# A minibinder against a PilZ domain, substitution by substitution

A proline sits in a loop of the target, between a leucine and an alanine. Its ring offers a rigid, nonpolar surface, and the neighboring strands add several more leucines. This site belongs to a PilZ domain-containing protein from a Deltaproteobacteria bacterium, and the starting design was a 94-residue helical minibinder.

Target: MALRLRYRIDSPRRLREHVHLVDGAGYFFFPGAVAPKGTLAALEIDFASTSQVALLRGWVWARSTGGGLWLELSGAQRCLEKLNQQPSRSEPRIASDQLVLAEPDGLPALLCRLRDVSERGTRLAAMPADAGSAGQRIRVALPEAGPGGAQLEAYGRVAWASQGEAGVEWNGGDLATHTAVRRLLRGAQHEWEDARTAIHPPTCRCIGPRRPVVLLG

Starting binder: NSNLFENNEGQKKLMIKFLDSHVDRFREAAQDGDLEKMRKLKDILLKFFNGHPKIIDELEKELDEFFEGGVTDEDADELLESLKSMLKEVYEEQ

The two are predicted to dock like this:
Amino acid sequence: MALRLRYRIDSPRRLREHVHLVDGAGYFFFPGAVAPKGTLAALEIDFASTSQVALLRGWVWARSTGGGLWLELSGAQRCLEKLNQQPSRSEPRIASDQLVLAEPDGLPALLCRLRDVSERGTRLAAMPADAGSAGQRIRVALPEAGPGGAQLEAYGRVAWASQGEAGVEWNGGDLATHTAVRRLLRGAQHEWEDARTAIHPPTCRCIGPRRPVVLLG
Amino acid sequence: NSNLFENNEGQKKLMIKFLDSHVDRFREAAQDGDLEKMRKLKDILLKFFNGHPKIIDELEKELDEFFEGGVTDEDADELLESLKSMLKEVYEEQ
């Protein structure tokens, strides 16, 4: 079940004040809604000063003790870029030392450490000759369980393999992969306290809904 | 701090899954008489404990006994429990 949420902001320029970009992920505080961590969300933002509407998808990343939800939004950077017309560059790559289990289809599993992670892919360090050649389908299992207890897995393809390493390109459009990749990006920062303390509810005086509107989809 | 404790528990689960999968593959190779596959799986298991020479020596001796005969389900279960115990020693040394 997914939440459908509507929020009103004064102008597209003000949206950046409501979205906290941390290593490619966007975090948005939605006041007054209650939902379990991991609930899928669709956030529709109406801009009071224009006829523009932004639609952002994500999930409940955390509940605030004071009420409300922190949402992790996919594509927030691209949305901000369109609204502010800033050129998009390559996805940031974040250094990592995360241990994962890589499972290439039809080949022995590998315990790997990630060297870097982005929304598009990762670089594995292990025995990459065993990960297959370019095109090999591969699963990457994380040590942590996701919301609801299911093991987090990301799906992709080997893009290259050489000299004890392999590059993996994530499959697009897959929610399970997206969820796992977001978790990898958070872990790769090694920003346990700093990243969480850097995500604060916005104190913007922009026009918000008088009552948060939850639209069942 | 909290990520370290969660990662250690979750990492242990992944490592046990890895070990369990490769013990099953080793049993299957032994049942098939596929000595080359057994040797490859032995090398994988020894490399898993790289940096722990006492454990590597004990594991190599244990694995080499299986090259002389088949591996029963009971042998595989005992091997897996031995690997889990060795893994526990690795974590305790951290």

All structures and binding effects here were computed, so none should be taken as an experimental result.

At the start, the binder's helix 1 laid Q11, L14 and F18 against nonpolar target residues, while its K17 formed a salt bridge with the target's E103. From helix 2, F48 reached the target's L111. Each mutant was built on, and compared with, the best design so far, called the reference. Substituted positions always belong to the binder.

## R25H

My read on R25H: probably a large gain in affinity. On helix 1, the arginine had only grazed the target's L107 and P108. Histidine settled against both and hydrogen-bonded to the backbone of G106, suggesting that a compact ring suited this loop better than a long, flexible chain. Nearby, the binder's S21 took over from H22 in hydrogen-bonding to the target's A109 backbone. This mutant became the reference.

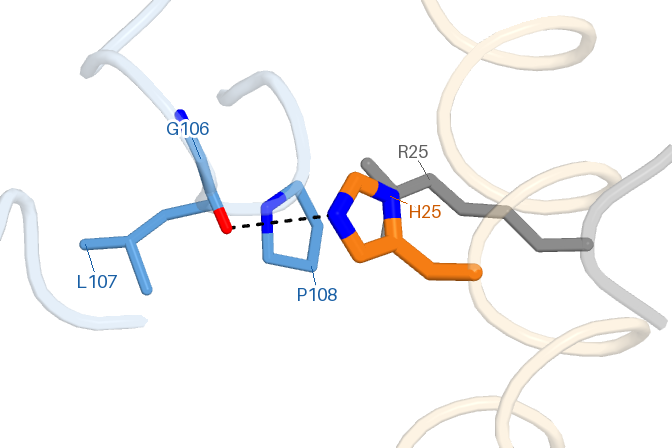
R25H beside G106, L107 and P108, with the old side chain in gray, the new one in orange and target residues in blue. Each close-up shows one of several predicted models, with close polar atoms joined by dashes; a bond that most other predictions lack is treated as absent in the text.

## K17W and F48Y

The complex with K17W and F48Y was predicted to be looser than with the reference. Tryptophan lay against the target's L101, R139, A141 and Q151, but gave up lysine's salt bridges to E103 and E153 and its hydrogen bond to Q151. Y48 kept the target's L111, bonded to its backbone and reached P128, while the binder's H25 lost its bond to G106. The added packing apparently fell short of compensating, and neither substitution was kept.

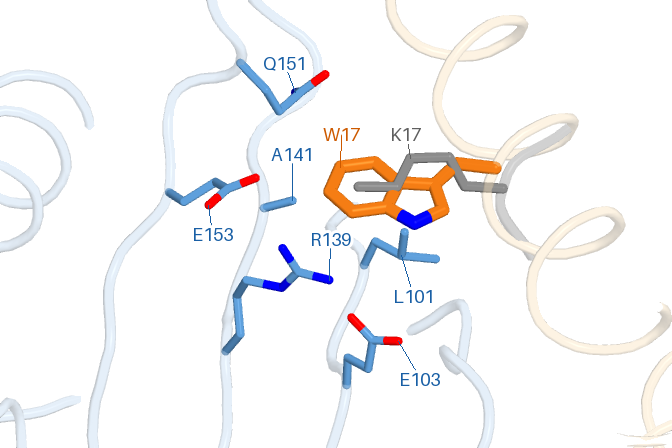
K17W among target residues L101, E103, R139, A141, Q151 and E153.

## M15F and K17H

Judged against the reference, M15F with K17H greatly diminished predicted binding. On helix 1, M15 had touched the target's L111, and K17 had paired with its glutamates. The mutant could not be placed reliably, so its contacts are unknown. Two stiff rings may have been hard to accommodate, but their effects could not be separated.

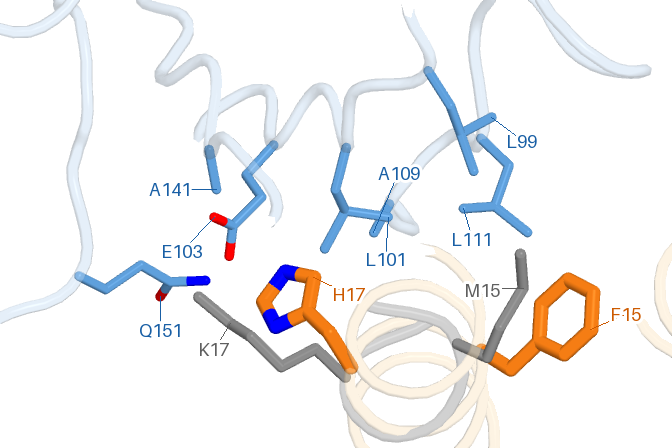
K17H and M15F laid onto the earlier pose, near the target's L99, L101, E103 and L111.

## F18Y and H25V

The computed outcome for F18Y with H25V was strongly negative for binding. F18 had nestled among the target's L101, A109 and L111, and H25 had rested on the proline loop. No trustworthy arrangement emerged. Tyrosine might have pushed a hydroxyl into a greasy patch, and valine might have been too short to replace the histidine ring.

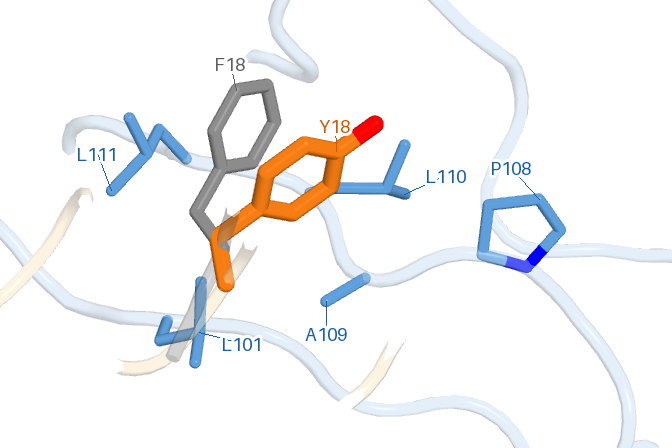
F18Y laid onto the earlier pose, beside the target's L101 and P108 through L111.

## N3D and L14Y

The N3D and L14Y mutant probably bound much less strongly. N3, in the N-terminal loop, had merely brushed the target's R113, whereas L14 on helix 1 had been surrounded by V100, L101, A141, L142 and P143. With the mutant's placement uncertain, I can only suspect that tyrosine was too bulky for the space leucine filled.

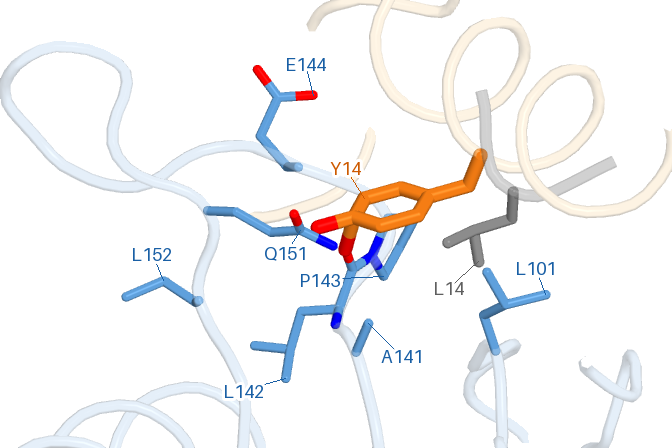
L14Y near target residues including L101, A141, L142 and P143.

## N3S and F18H

I read N3S with F18H as a probable large loss in affinity. The model again failed to settle on a binding position. N3 had contributed little, so F18H was the likelier cause: histidine is smaller and more polar than phenylalanine, a poor match for the target's leucines.

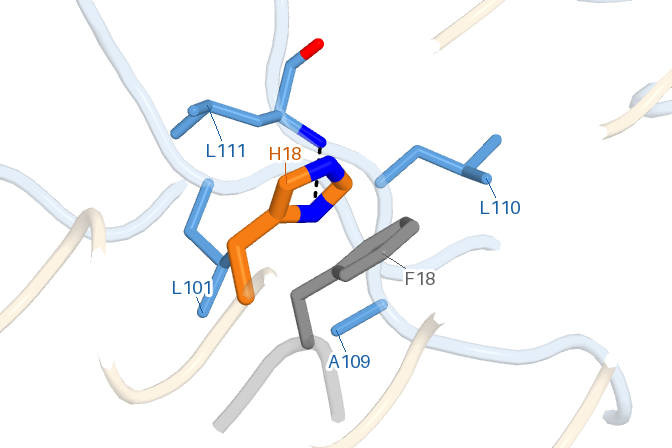
F18H with the target's L101, A109, L110 and L111.

## N1L and S2D

With N1L and S2D, the modelled complex was likely looser than the reference's. Neither new residue in the N-terminal loop held on to the target, and S2's faint contact with the target's R113 disappeared. The binder's H25 also lost its bond to G106, but the local contacts did not explain why.

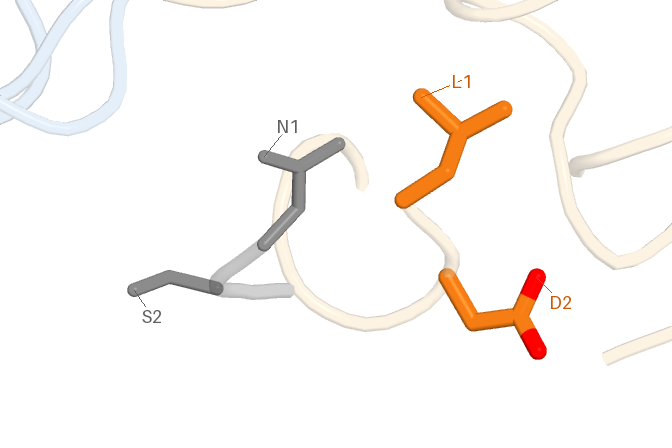
N1L and S2D, with the old binder laid onto the new pose and no target residue close enough to draw.

## L41Y and F48M

Set against the reference, L41Y with F48M reduced predicted binding. Both sit on helix 2. Tyrosine met the target's P108 just as leucine had, but methionine did not maintain phenylalanine's contact with L111. The binder's K17 also lost its salt bridge to E103. The flexible methionine may have covered L111 poorly, though it was not tested alone.

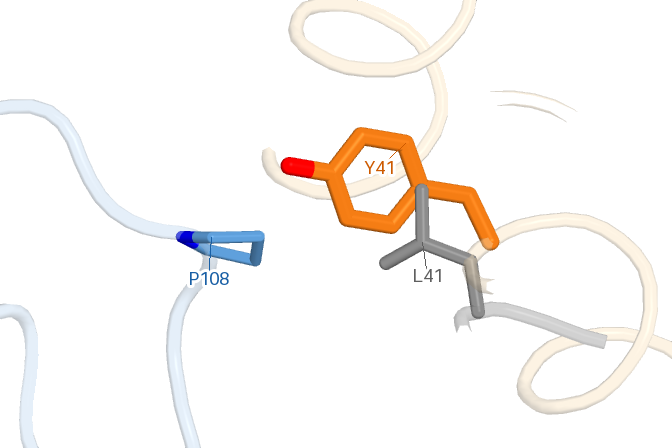
L41Y next to the target's P108.

## Q11I and H22Q

Q11I with H22Q came out positive for computed binding. On helix 1, isoleucine kept glutamine's contact with the target's L99 and added P143, plausibly because a nonpolar side chain suited both. H22 had leaned on P108 and A109, whereas Q22 hydrogen-bonded to the A109 backbone.

Elsewhere, the binder's L4 reached L99 and its L14 reached Q151, while H25 lost its bond to G106. The substitutions shared the credit, and both entered the new reference.

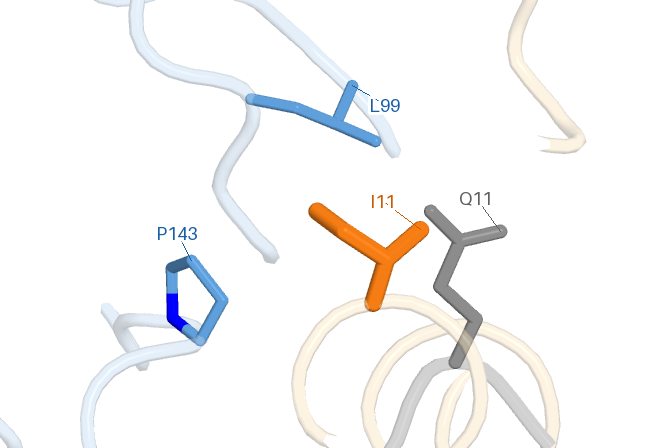
Q11I with the target's L99 and P143.

## F18T and E89R

The mutant carrying F18T and E89R probably bound far more weakly, and it had no dependable docking position. E89, on helix 4, had made no lasting contact with the target. F18 had spanned the target's L101, A109, L110 and L111, a surface that small, polar threonine was unlikely to cover.

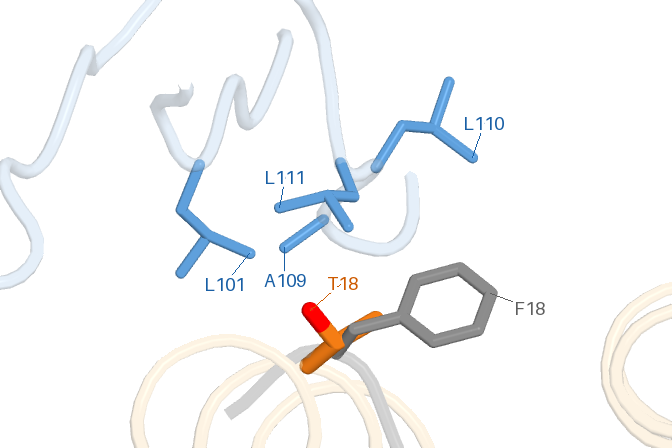
F18T beside the target's L101, A109, L110 and L111.

## M15Y and I44S

My read on M15Y with I44S: probably a gain in affinity. M15 had no stable target contact in this reference, but tyrosine stretched across the target's L99 and L111. On helix 2, serine gave up isoleucine's glancing contact with A129, and the recent L4 and L14 contacts with L99 and Q151 faded.

A broad ring covering leucines was the likeliest explanation, though unproven. It also suggested that a ring at position 15 was not in itself the trouble with the earlier M15F and K17H pair. Both substitutions were carried forward.

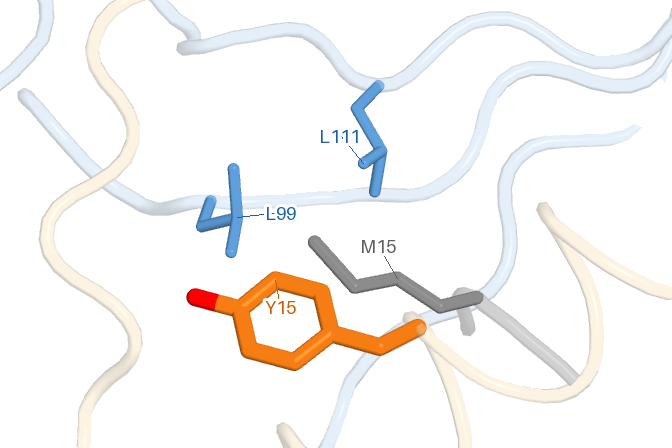
M15Y with the target's L99 and L111.

## K17Q and L19Q

The complex bearing K17Q and L19Q was predicted to be looser than the reference's. Q17 retained contact with the target's L101 and the hydrogen bond to Q151, but being neutral, it could not form salt bridges. Position 19, also on helix 1, stayed clear of the target before and after. The binder shifted, separating its I11 from P143 and its F18 from L101.

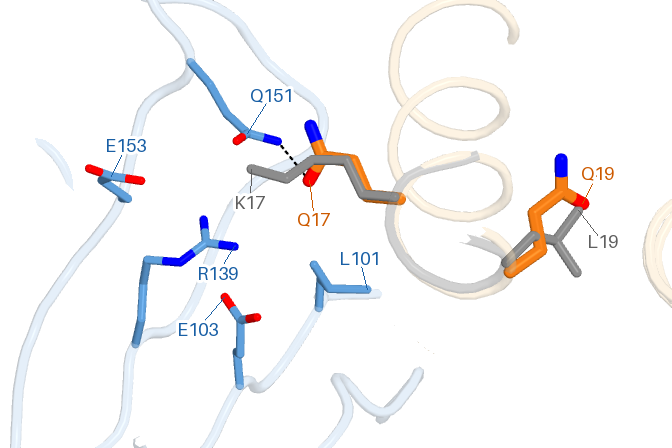
K17Q and L19Q, with the target's L101, E103, R139, Q151 and E153.

## N1P and K17Q

Judged against the reference, N1P with K17Q left predicted binding about the same, so the reference stayed. Position 1 remained uninvolved. Q17 kept the hydrogen bond to the target's Q151 while losing L101 and the salt bridges.

Those bridges therefore looked dispensable, perhaps because pairing charges also costs them their contact with water. That pointed to L19Q in the previous mutant, possibly through disturbed packing within the binder.

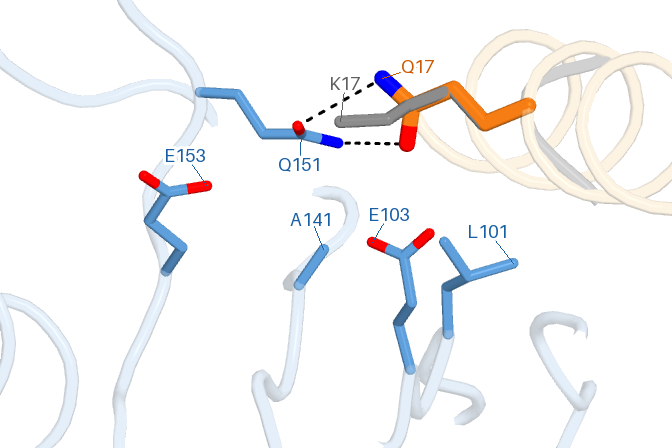
K17Q near the target's L101, E103, A141, Q151 and E153.

## F18T and F48L

The computed effect of F18T with F48L was strongly negative for binding. T18 still touched the target's L110 and L111 but lost L101 and A109, while L48 kept L111. The binder's K17 also came away from L101, E103 and E153. Shrinking both rings probably left the leucine patch underfilled, and F18T had now appeared in two steep predicted losses.

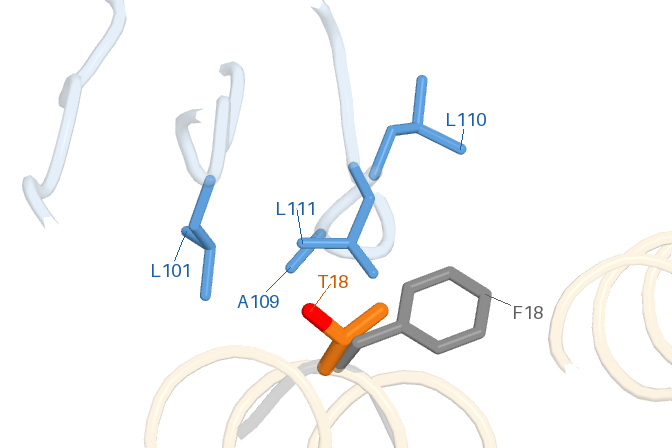
F18T with the target's L101 and A109 through L111.

## N1Q and H25R

The N1Q and H25R mutant probably bound much less strongly. Position 1 again made no lasting contact. The restored arginine touched the target's G106 and P108 but not L107, and the binder's F18 and S21 lost their packing against L110 and A109, respectively. This reference already lacked the G106 hydrogen bond, so histidine's advantage seemed to lie in its fit against the loop.

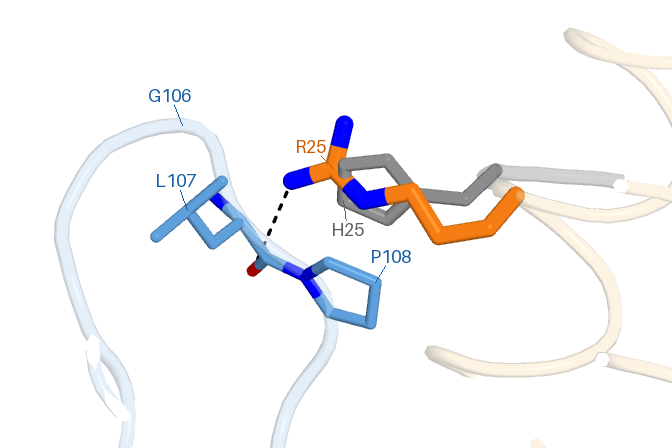
H25R beside the target's G106, L107 and P108.

## Y15R and F18W

I read Y15R with F18W as a probable loss in affinity. Arginine lost the target's L99 and only skimmed L111. Tryptophan preserved phenylalanine's contacts and added a hydrogen bond to the A109 backbone. The contacts pointed to Y15R, which traded a ring for a charge over leucines, but F18W's own effect remained unknown.

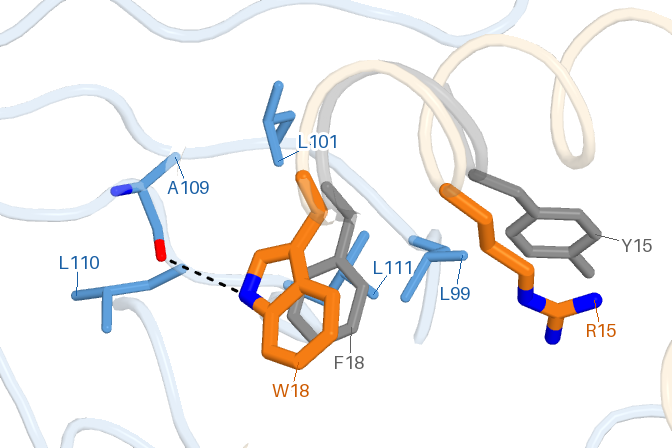
F18W and Y15R with the target's L99, L101, A109, L110 and L111.

## F18I and K47A

With F18I and K47A, the modelled complex was likely far looser than the reference's, and its geometry was unresolved. K47, on helix 2, had not consistently touched the target, which cast suspicion on F18I. Isoleucine is nonpolar, but its short, branched shape probably could not reach from the target's L101 to L111 as a flat ring did.

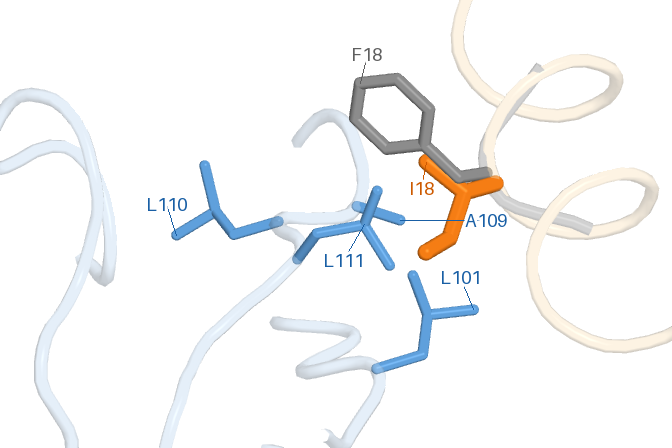
F18I laid onto the earlier pose, with the target's L101, A109, L110 and L111.

## The best design

The best design was the reference established by M15Y and I44S, which also carried R25H, Q11I and H22Q. It was predicted to bind far better than the start, with a confidently modelled interface.

Final binder: NSNLFENNEGIKKLYIKFLDSQVDHFREAAQDGDLEKMRKLKDSLLKFFNGHPKIIDELEKELDEFFEGGVTDEDADELLESLKSMLKEVYEEQ

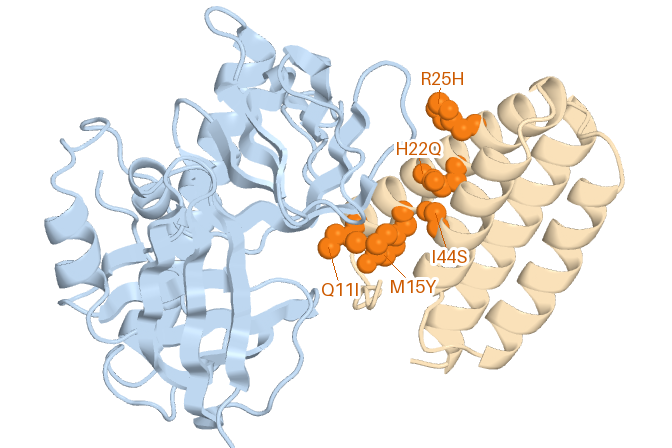
The whole final complex, with the target in pale blue, the binder in pale orange and side chains that differ from the start as orange spheres.

## What this target wants

The predictions favored a largely nonpolar face on the binder's helix 1. At its center, F18 covered the target's L101 and A109 through L111. Every mutant that changed it fared worse, though always with a second substitution, and the tryptophan mutant suffered least. Around it, the favored side chains were leucine at 14 for V100 and A141 through P143, isoleucine at 11 for P143, and tyrosine at 15 for L99 and L111.

At the proline loop, the best-supported preference was histidine over arginine at 25. The binder's small polar S21 and longer Q22 hydrogen-bonded to the target's A109 backbone, while L41 and F48 on helix 2 added nonpolar cover for P108 and L111. Position 17 appeared to accept lysine or glutamine, either of which could bond to the target's Q151.

The predictions argued against small or polar residues at 18 and, more tentatively, against a bulky ring at 14, arginine at 15, methionine at 48 and glutamine at 19. No mutant with an altered N-terminus improved predicted binding.